# Side-chain requirements for a minibinder against a Lysobacter META domain-containing protein

An exposed stretch of β-sheet poses a mixed chemical problem: a binder must satisfy backbone hydrogen bonds and cover nonpolar side chains while accommodating the charged groups beside them. Here that surface belonged to a META domain-containing protein from an unclassified Lysobacter, and its partner was an 81-residue minibinder. All structures and changes in binding were computed, and none was checked experimentally.

Target sequence: MKIQAAVLSCLLAGCAASQSGAPATSPPQLEGTTWSLATATDSKGVIAALVNKPGKPLSVQFEAGRIGVRETCNVLNGQYVLTGNTMKIDRMISTMMACEPALMQADSEIARQLEGSSKVDMAGEQLVLKTAQGATLSFDRK

Starting binder: QPPPKLPGAEFLLAYKETDKDDGDIIYYYLYAAKKKEDGKDRYYYIIVKVKKGKKEIYTYPFKKIDFNESVDFFMEFLKKQ

Predicted starting complex, target first:
């Protein structure tokens, strides 16, 4: 079980170190949150299509069991299911606007990364997804 | 591939996937249509499934709600494919 305990459990258990050997935690609470992409890497390094796109960093929003992607070319949406710290998204659907190529490449790449099962690590102001495609996507809370 | 033109319908959402059996691309397009029938507005979702240029068209009566409702409807349709 990789779910980290609530801070209260760490305090009561008298954790061995000030870094807190984190005991079992609550499952990540994605619903109602919005996150801005900070970094994206895979085995080849930076995923340029996600990081070097023009405009604001792309963002993801979790609402009503859906994940939405904004600040790319199209509005992308999927349904997410969170089991423990594994988030599964079967399909990403989208509008079909034409934009400059870099924005359309961002649409394709973020959809590819989010589809499938990702490991979720959420700590305060940071969300980290380790995707089925082998990427690490790190987001800052908006 | 651009969404097929459907007279009287507004394109909303798309999805594509690779058919596991033969490797061909399957395109799905969701449209909304509003038609007057007996003086009343009637709303429909229309889904066009395209594979190798062949179209399958599915029409569902519906009450117009909002964009999130169309997302949920489309997702439920896709789950059955």
């Amino acid at each position: 079980m990789k779910i980290q305990a609530a801070v209260l459990s760490c305090l009561l258990a008298g954790c061995a170190a000030s870094q807190s050997g984190a005991p079992a935690t609550s499952p990540p609470q994605l619903e109602g949150t919005t996150w801005s992409l900070a970094t994206a890497t895979d085995s080849k390094g930076v995923i340029a299509a996600l990081v070097n796109k023009p405009g604001k960093p792309l963002s993801v929003q979790f609402e009503a069991g859906r994940i939405g992607v904004r600040e790319t070319c199209n509005v992308l949406n999927g349904q997410y299911v969170l089991t423990g710290n594994t988030m599964k998204i079967d399909r990403m659907i989208s509008t079909m606007m034409a934009c400059e190529p870099a924005l359309m490449q961002a649409d394709s790449e973020i959809a590819r990364q989010l589809e499938g099962s990702s490991k979720v690590d959420m700590a305060g102001e940071q969300l980290v997804l380790k995707t089925a495609q082998g990427a690490t996507l790190s987001f800052d809370r908006k | 591939q651009p969404p097929p033109k459907l007279p009287g319908a507004e394109f909303l959402l798309a999805y594509k996937e690779t058919d596991k059996d033969d490797g061909d691309i399957i395109y799905y397009y969701l449209y909304a249509a509003k038609k007057k029938e007996d003086g009343k507005d009637r709303y429909y979702y229309i889904i066009v499934k395209v594979k190798k240029g062949k179209k399958e068209i599915y029409t569902y009566p519906f009450k117009k709600i909002d964009f999130n409702e169309s997302v949920d409807f489309f997702m439920e349709f896709l789950k059955k494919q």

In the starting model, binder strand 1 paired with the target through a backbone hydrogen bond from A14 to target S94. Binder P3, F11, A14 and Y29 surrounded target M96, while L13, Y15, V71, F74 and M75 gathered around target I93. Below, target residues are always labelled as such, and all others belong to the binder. Each design was made from the current lead and compared with it.

## The helix face

F67R was predicted to bind more weakly than the current lead. The helix residue F67 had only grazed target N77, and the arginine variant could not be placed reliably, so the contacts left the loss unexplained.

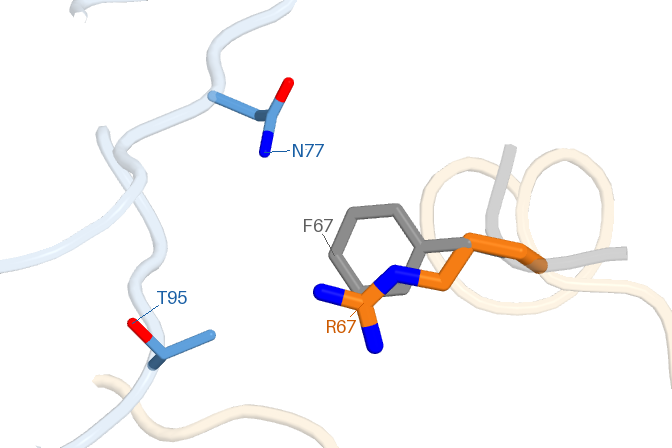
F67R beside target N77 and T95, with the old side chain in gray, the new one in orange and target residues in blue. These views use one predicted model apiece and draw its polar contacts as dashes; the description keeps to bonds found in a majority of the models.

The predicted binding call for F74Y with K79H was a large loss. F74 had rested against target I93, and K79 had hydrogen-bonded to target Q79. No dependable model of the new complex emerged, and this design alone could not apportion the loss.

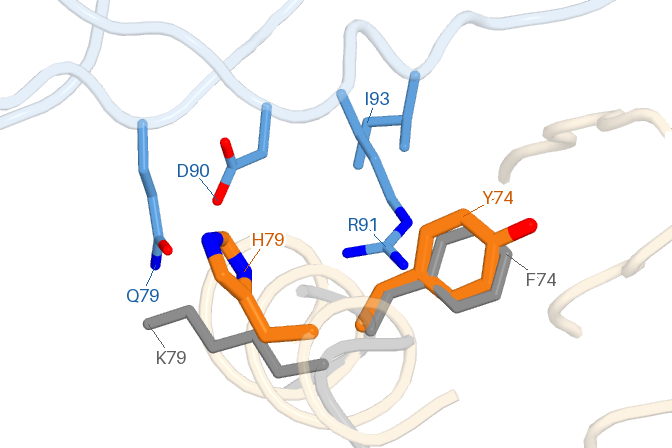
F74Y and K79H, laid onto the earlier design's pose, with target Q79, D90, R91 and I93.

L78H counted as a major setback for modelled binding. Leucine had lain against target R91 while its backbone hydrogen-bonded to the same residue. The variant's position was uncertain, but a rigid, polar imidazole may be a poor partner for the aliphatic stem of an arginine.

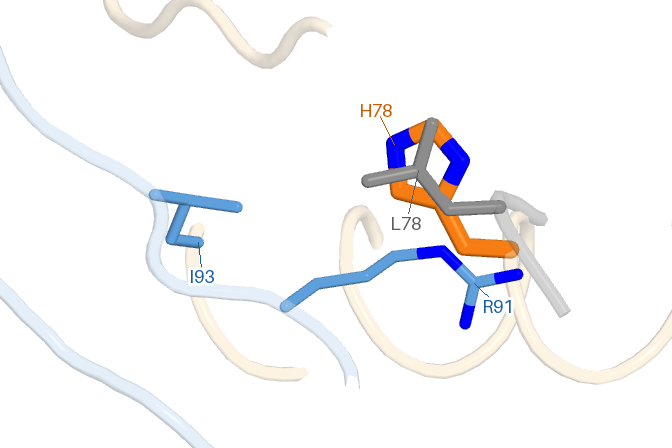
L78H with target R91 and I93.

F74Y alone, set against the current lead, gave far weaker predicted binding. The added hydroxyl was thus sufficient for a large loss without K79H. Although no reliable pose was obtained, the cost of burying a polar group near target I93 offered a plausible reason.

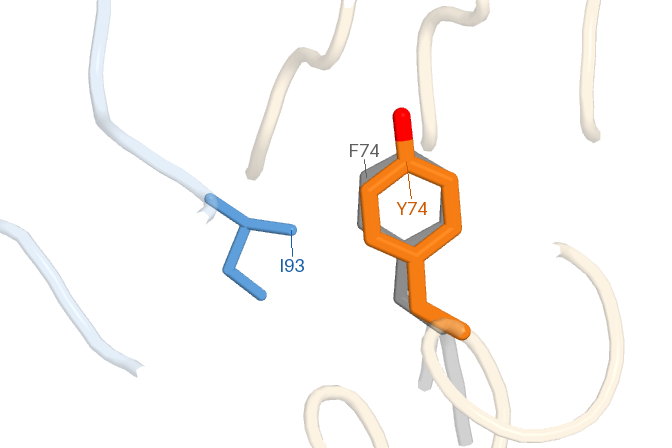
F74Y with target I93.

## Strand 1 at target M96

For F11M with S70A, the computed call was a gain, and this design became the current lead. Methionine kept the contact that phenylalanine had made with target M96, while neither residue at position 70 steadily touched the target. Elsewhere, F67 gained packing against target T95, and L13 lost its contact with target S94. A more adaptable side chain at 11 or alanine's preference for helices could have helped, but neither mutation was isolated.

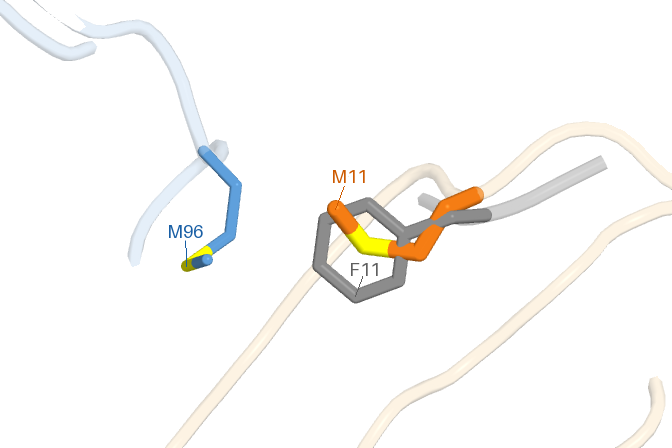
F11M with target M96.

M11P emerged as a winner for predicted binding and was carried forward with S70A. Proline also lay against target M96, and L13 now reached target T95. Proline often disrupts strands, but here its ring may have held the backbone in a suitable shape while still supplying a nonpolar contact.

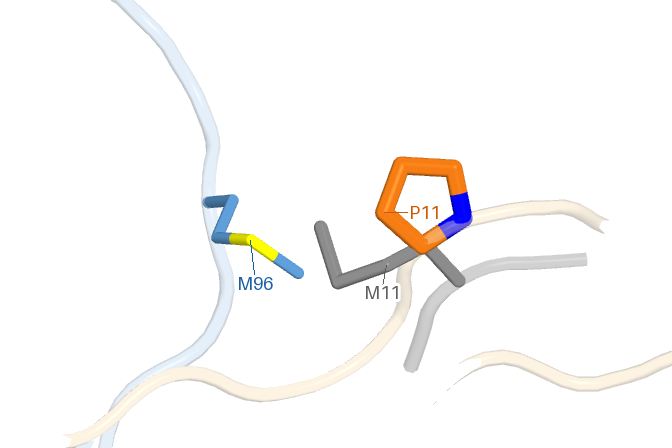
M11P with target M96.

## The helix across the target strands

Relative to the current lead, L78I was predicted to be far weaker. Isoleucine still touched target R91, but the backbone hydrogen bond to that residue disappeared, as did the bond from K79 to target Q79. Branching at the β-carbon may have disturbed the end of the helix.

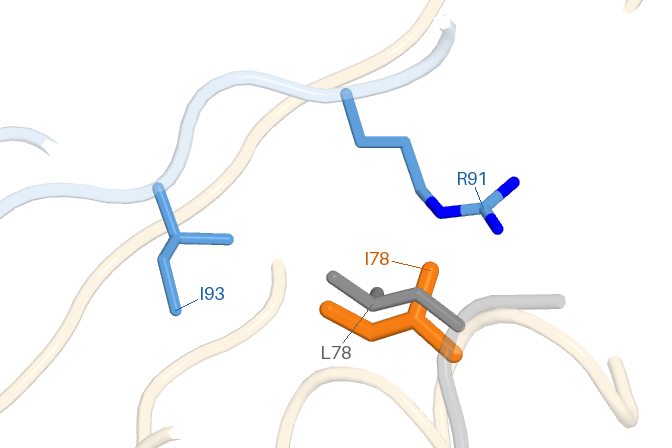
L78I with target R91 and I93.

The modelled result for M75L was a large gain, and the mutation joined the current lead. Leucine contacted target G78, Q79 and I93 just as methionine had, so the contacts alone did not explain the improvement. A less flexible side chain may have fitted the shallow surface over the glycine at a lower entropic cost.

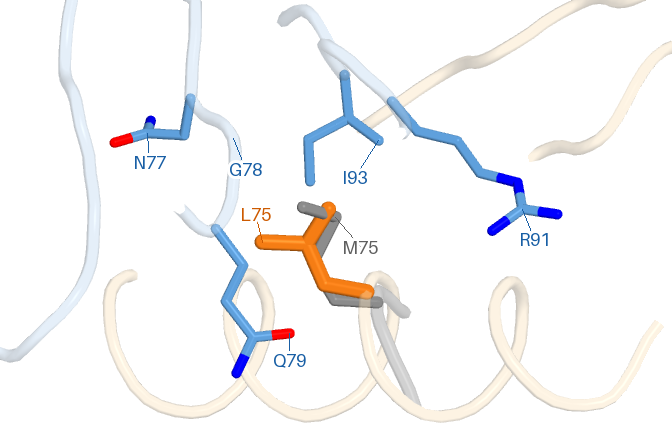
M75L with target N77, G78, Q79, R91 and I93.

D72E with L75P ranked as a heavy loser for predicted binding. Aspartate had formed a salt bridge with target R66, which glutamate scarcely touched, and proline retained only target I93 among leucine's partners. L13 and V71 lost target I93, and L78 lost its backbone bond to target R91, although Y15 gained a hydrogen bond to target E115. Distortion of the helix by proline was a likely contributor, but the two effects were not separated.

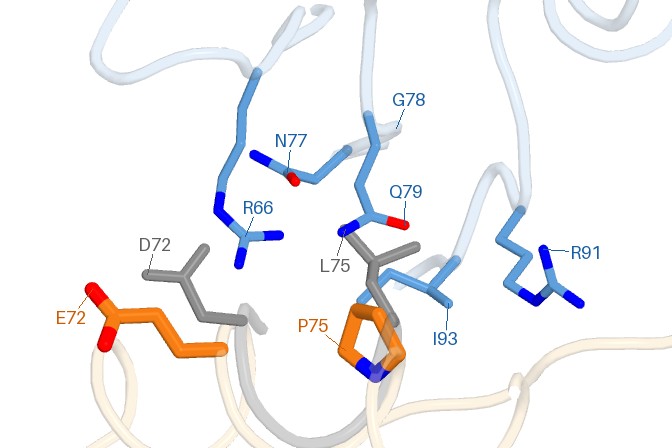
D72E and L75P with target R66, N77, G78, Q79, R91 and I93.

V71H was computed to bind far more weakly than the current lead. Histidine kept valine's contacts with target N77 and I93, reached target R66 and hydrogen-bonded to the backbone of target N77. New hydrogen bonds also linked Y15 to target E115 and N68 to target R66. However, F67 lost target V75 and L75 lost target G78, suggesting that the larger, polar ring displaced packing worth more than the added bonds.

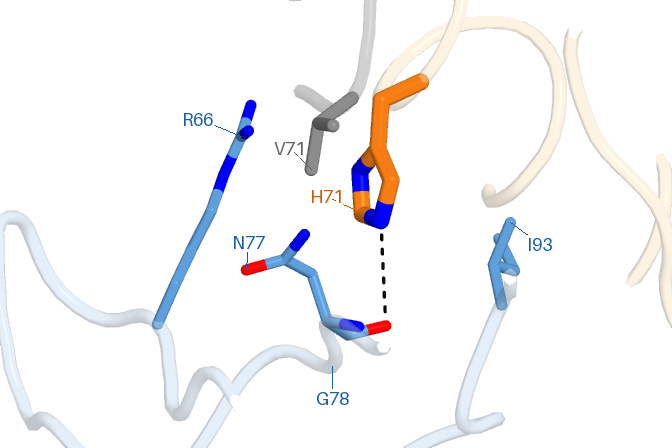
V71H with target R66, N77, G78 and I93.

The prediction for L78Q was a large loss. Glutamine stayed against target R91, but the hydrogen bond made by the binder backbone gave way to one from the new side chain to that arginine's backbone. L13 lost target I93 and Y15 lost target M92. New contacts from E17 to target R91 and from L75 to target R66 apparently did not compensate.

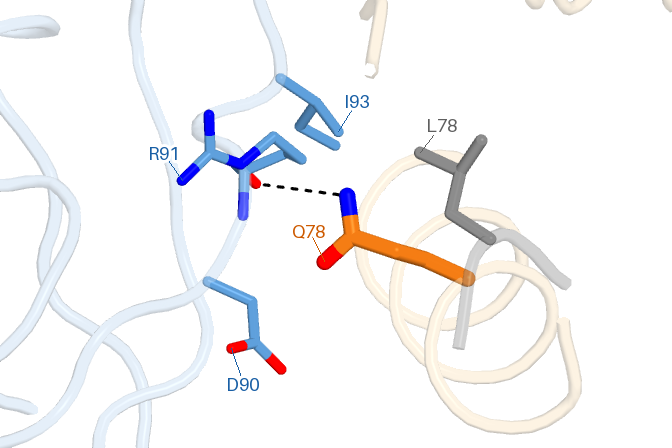
L78Q with target D90, R91 and I93.

## The polar rim and the target M96 loop

P3M with D72E was judged unfavorable for predicted binding. Methionine preserved the loop's contact with target M96, whereas glutamate again failed to keep the salt bridge to target R66. Its extra methylene may have misplaced the charge, although an effect of P3M could not be excluded.

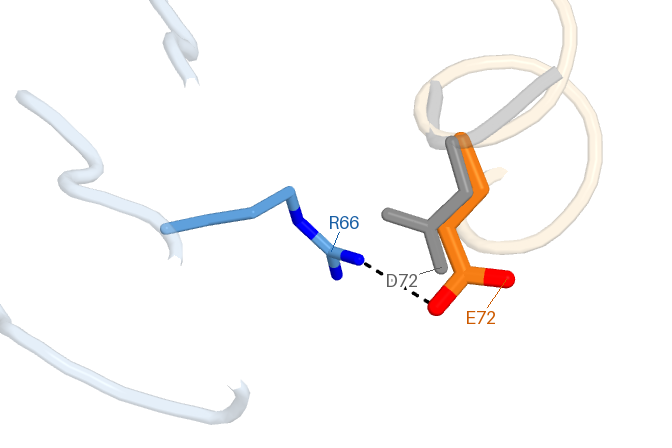
D72E with target R66.

E76N and the current lead were about equivalent in modelled binding, and the mutation was not retained. Glutamate had only brushed target Q79, while asparagine hydrogen-bonded to it. At the rim, such a bond may do little more than replace one with water.

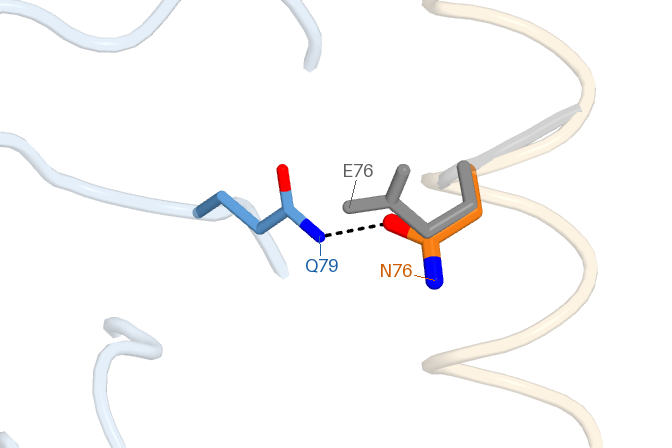
E76N with target Q79.

The computed call for P11I was essentially no change, so proline stayed. Isoleucine maintained the contact with target M96, though Y29 lost its own. Proline's ring was therefore not uniquely suitable, and isoleucine, which favors strands, may have offered similar backbone restraint.

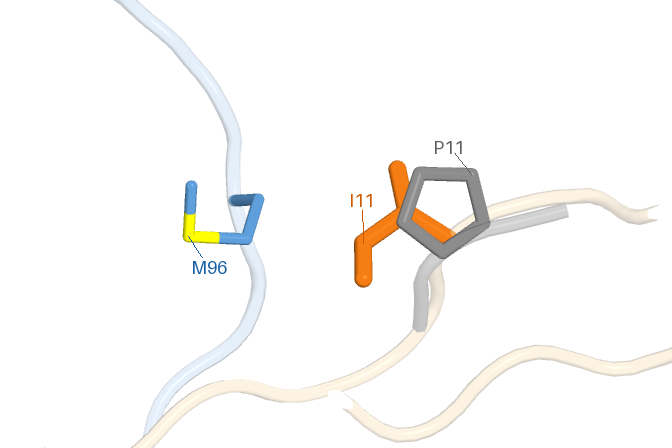
P11I with target M96.

P11Y with D72E proved strongly detrimental to predicted binding. The original residues had engaged target M96 and R66, respectively, but the variant yielded no trustworthy arrangement. A bulky aromatic at 11, a disrupted salt bridge or both could have been responsible.

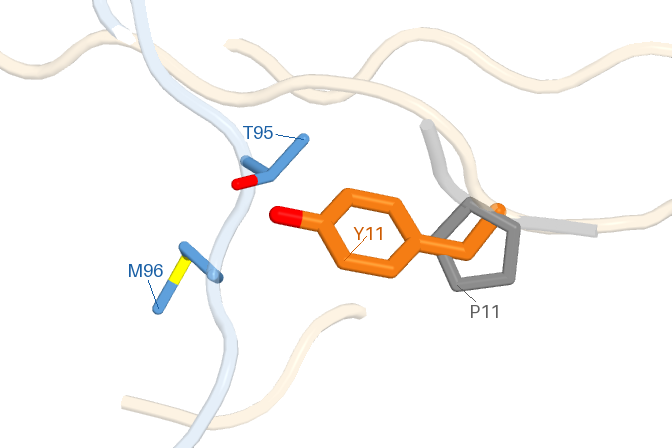
P11Y with target T95 and M96.

## Around target R91

L78I, now made in the presence of L75, was predicted to be weaker than the current lead. Once more, packing against target R91 survived and the backbone hydrogen bond did not, while N68 gained a contact with target R66. The recurrence suggested that leucine's shape mattered as well as its hydrophobicity.

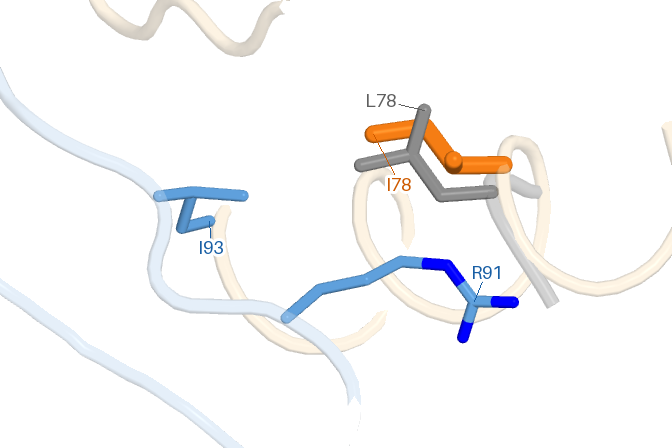
L78I with target R91 and I93.

For L78E, the modelled outcome was a large loss. Despite its complementary charge, glutamate lost both of leucine's interactions with target R91 and found no stable partner on the target. That arginine instead hydrogen-bonded to the F74 backbone and touched L75, while Y15 lost target M92. The carboxylate may have been better accommodated in solvent.

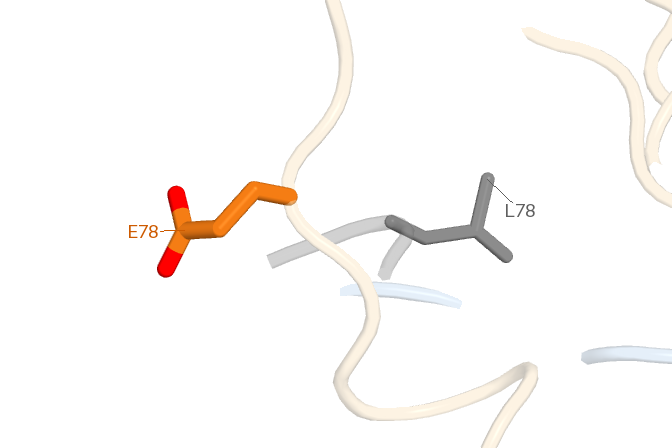
L78E, with the old binder laid onto the new pose and no target residue drawn.

Y15D with F74K rated as a severe setback for predicted binding. Aspartate gave up tyrosine's contact with target M92 but formed a salt bridge with target R91, as did E17. Lysine remained against target I93, yet V71 lost that residue and L78 lost its backbone bond to target R91. The new ion pairs seemingly could not repay the replacement of two aromatic rings with charges near a nonpolar patch, though each mutation's share was unknown.

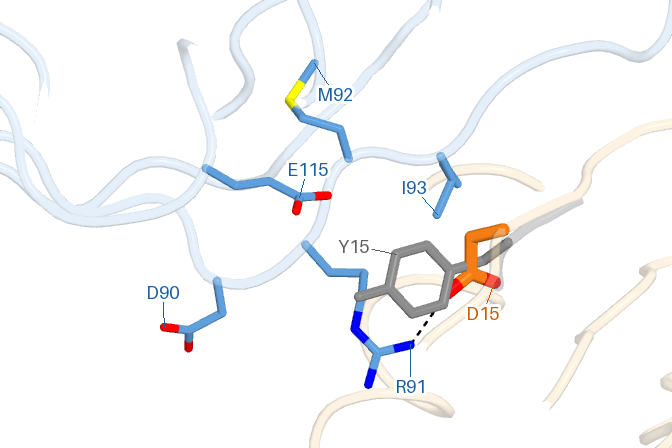
Y15D with target D90, R91, M92, I93 and E115.

## The assembled interface

The best design carried F11P, S70A and M75L relative to the start. It was predicted to bind far more strongly than the starting binder, and its interface was modelled with confidence.

Final binder: QPPPKLPGAEPLLAYKETDKDDGDIIYYYLYAAKKKEDGKDRYYYIIVKVKKGKKEIYTYPFKKIDFNEAVDFFLEFLKKQ

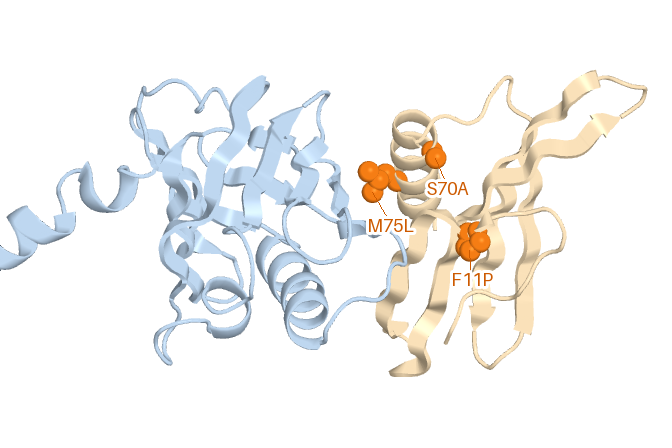
The whole final complex, with the target in pale blue, the binder in pale orange and side chains that differ from the start as orange spheres.

The predictions favored a largely nonpolar cover for target I93, formed by L13, Y15, V71, F74 and L75, beside the backbone pairing of A14 with target S94. On the helix, they preferred compact valine at 71, phenylalanine over tyrosine at 74 and leucine at 75. Leucine at 78, with both packing and a backbone hydrogen bond to target R91, surpassed every replacement tried. At target M96, they favored an aliphatic residue at 11, with proline and isoleucine about equal. They also supported keeping D72 opposite target R66, although glutamate was tested only alongside other mutations.

The changes to avoid, on these predictions, were polar or charged groups around target I93, polarity or β-branching at 78, arginine at 67 and probably proline within the helix. Added hydrogen bonds and salt bridges brought no predicted benefit in designs that also gave up existing packing.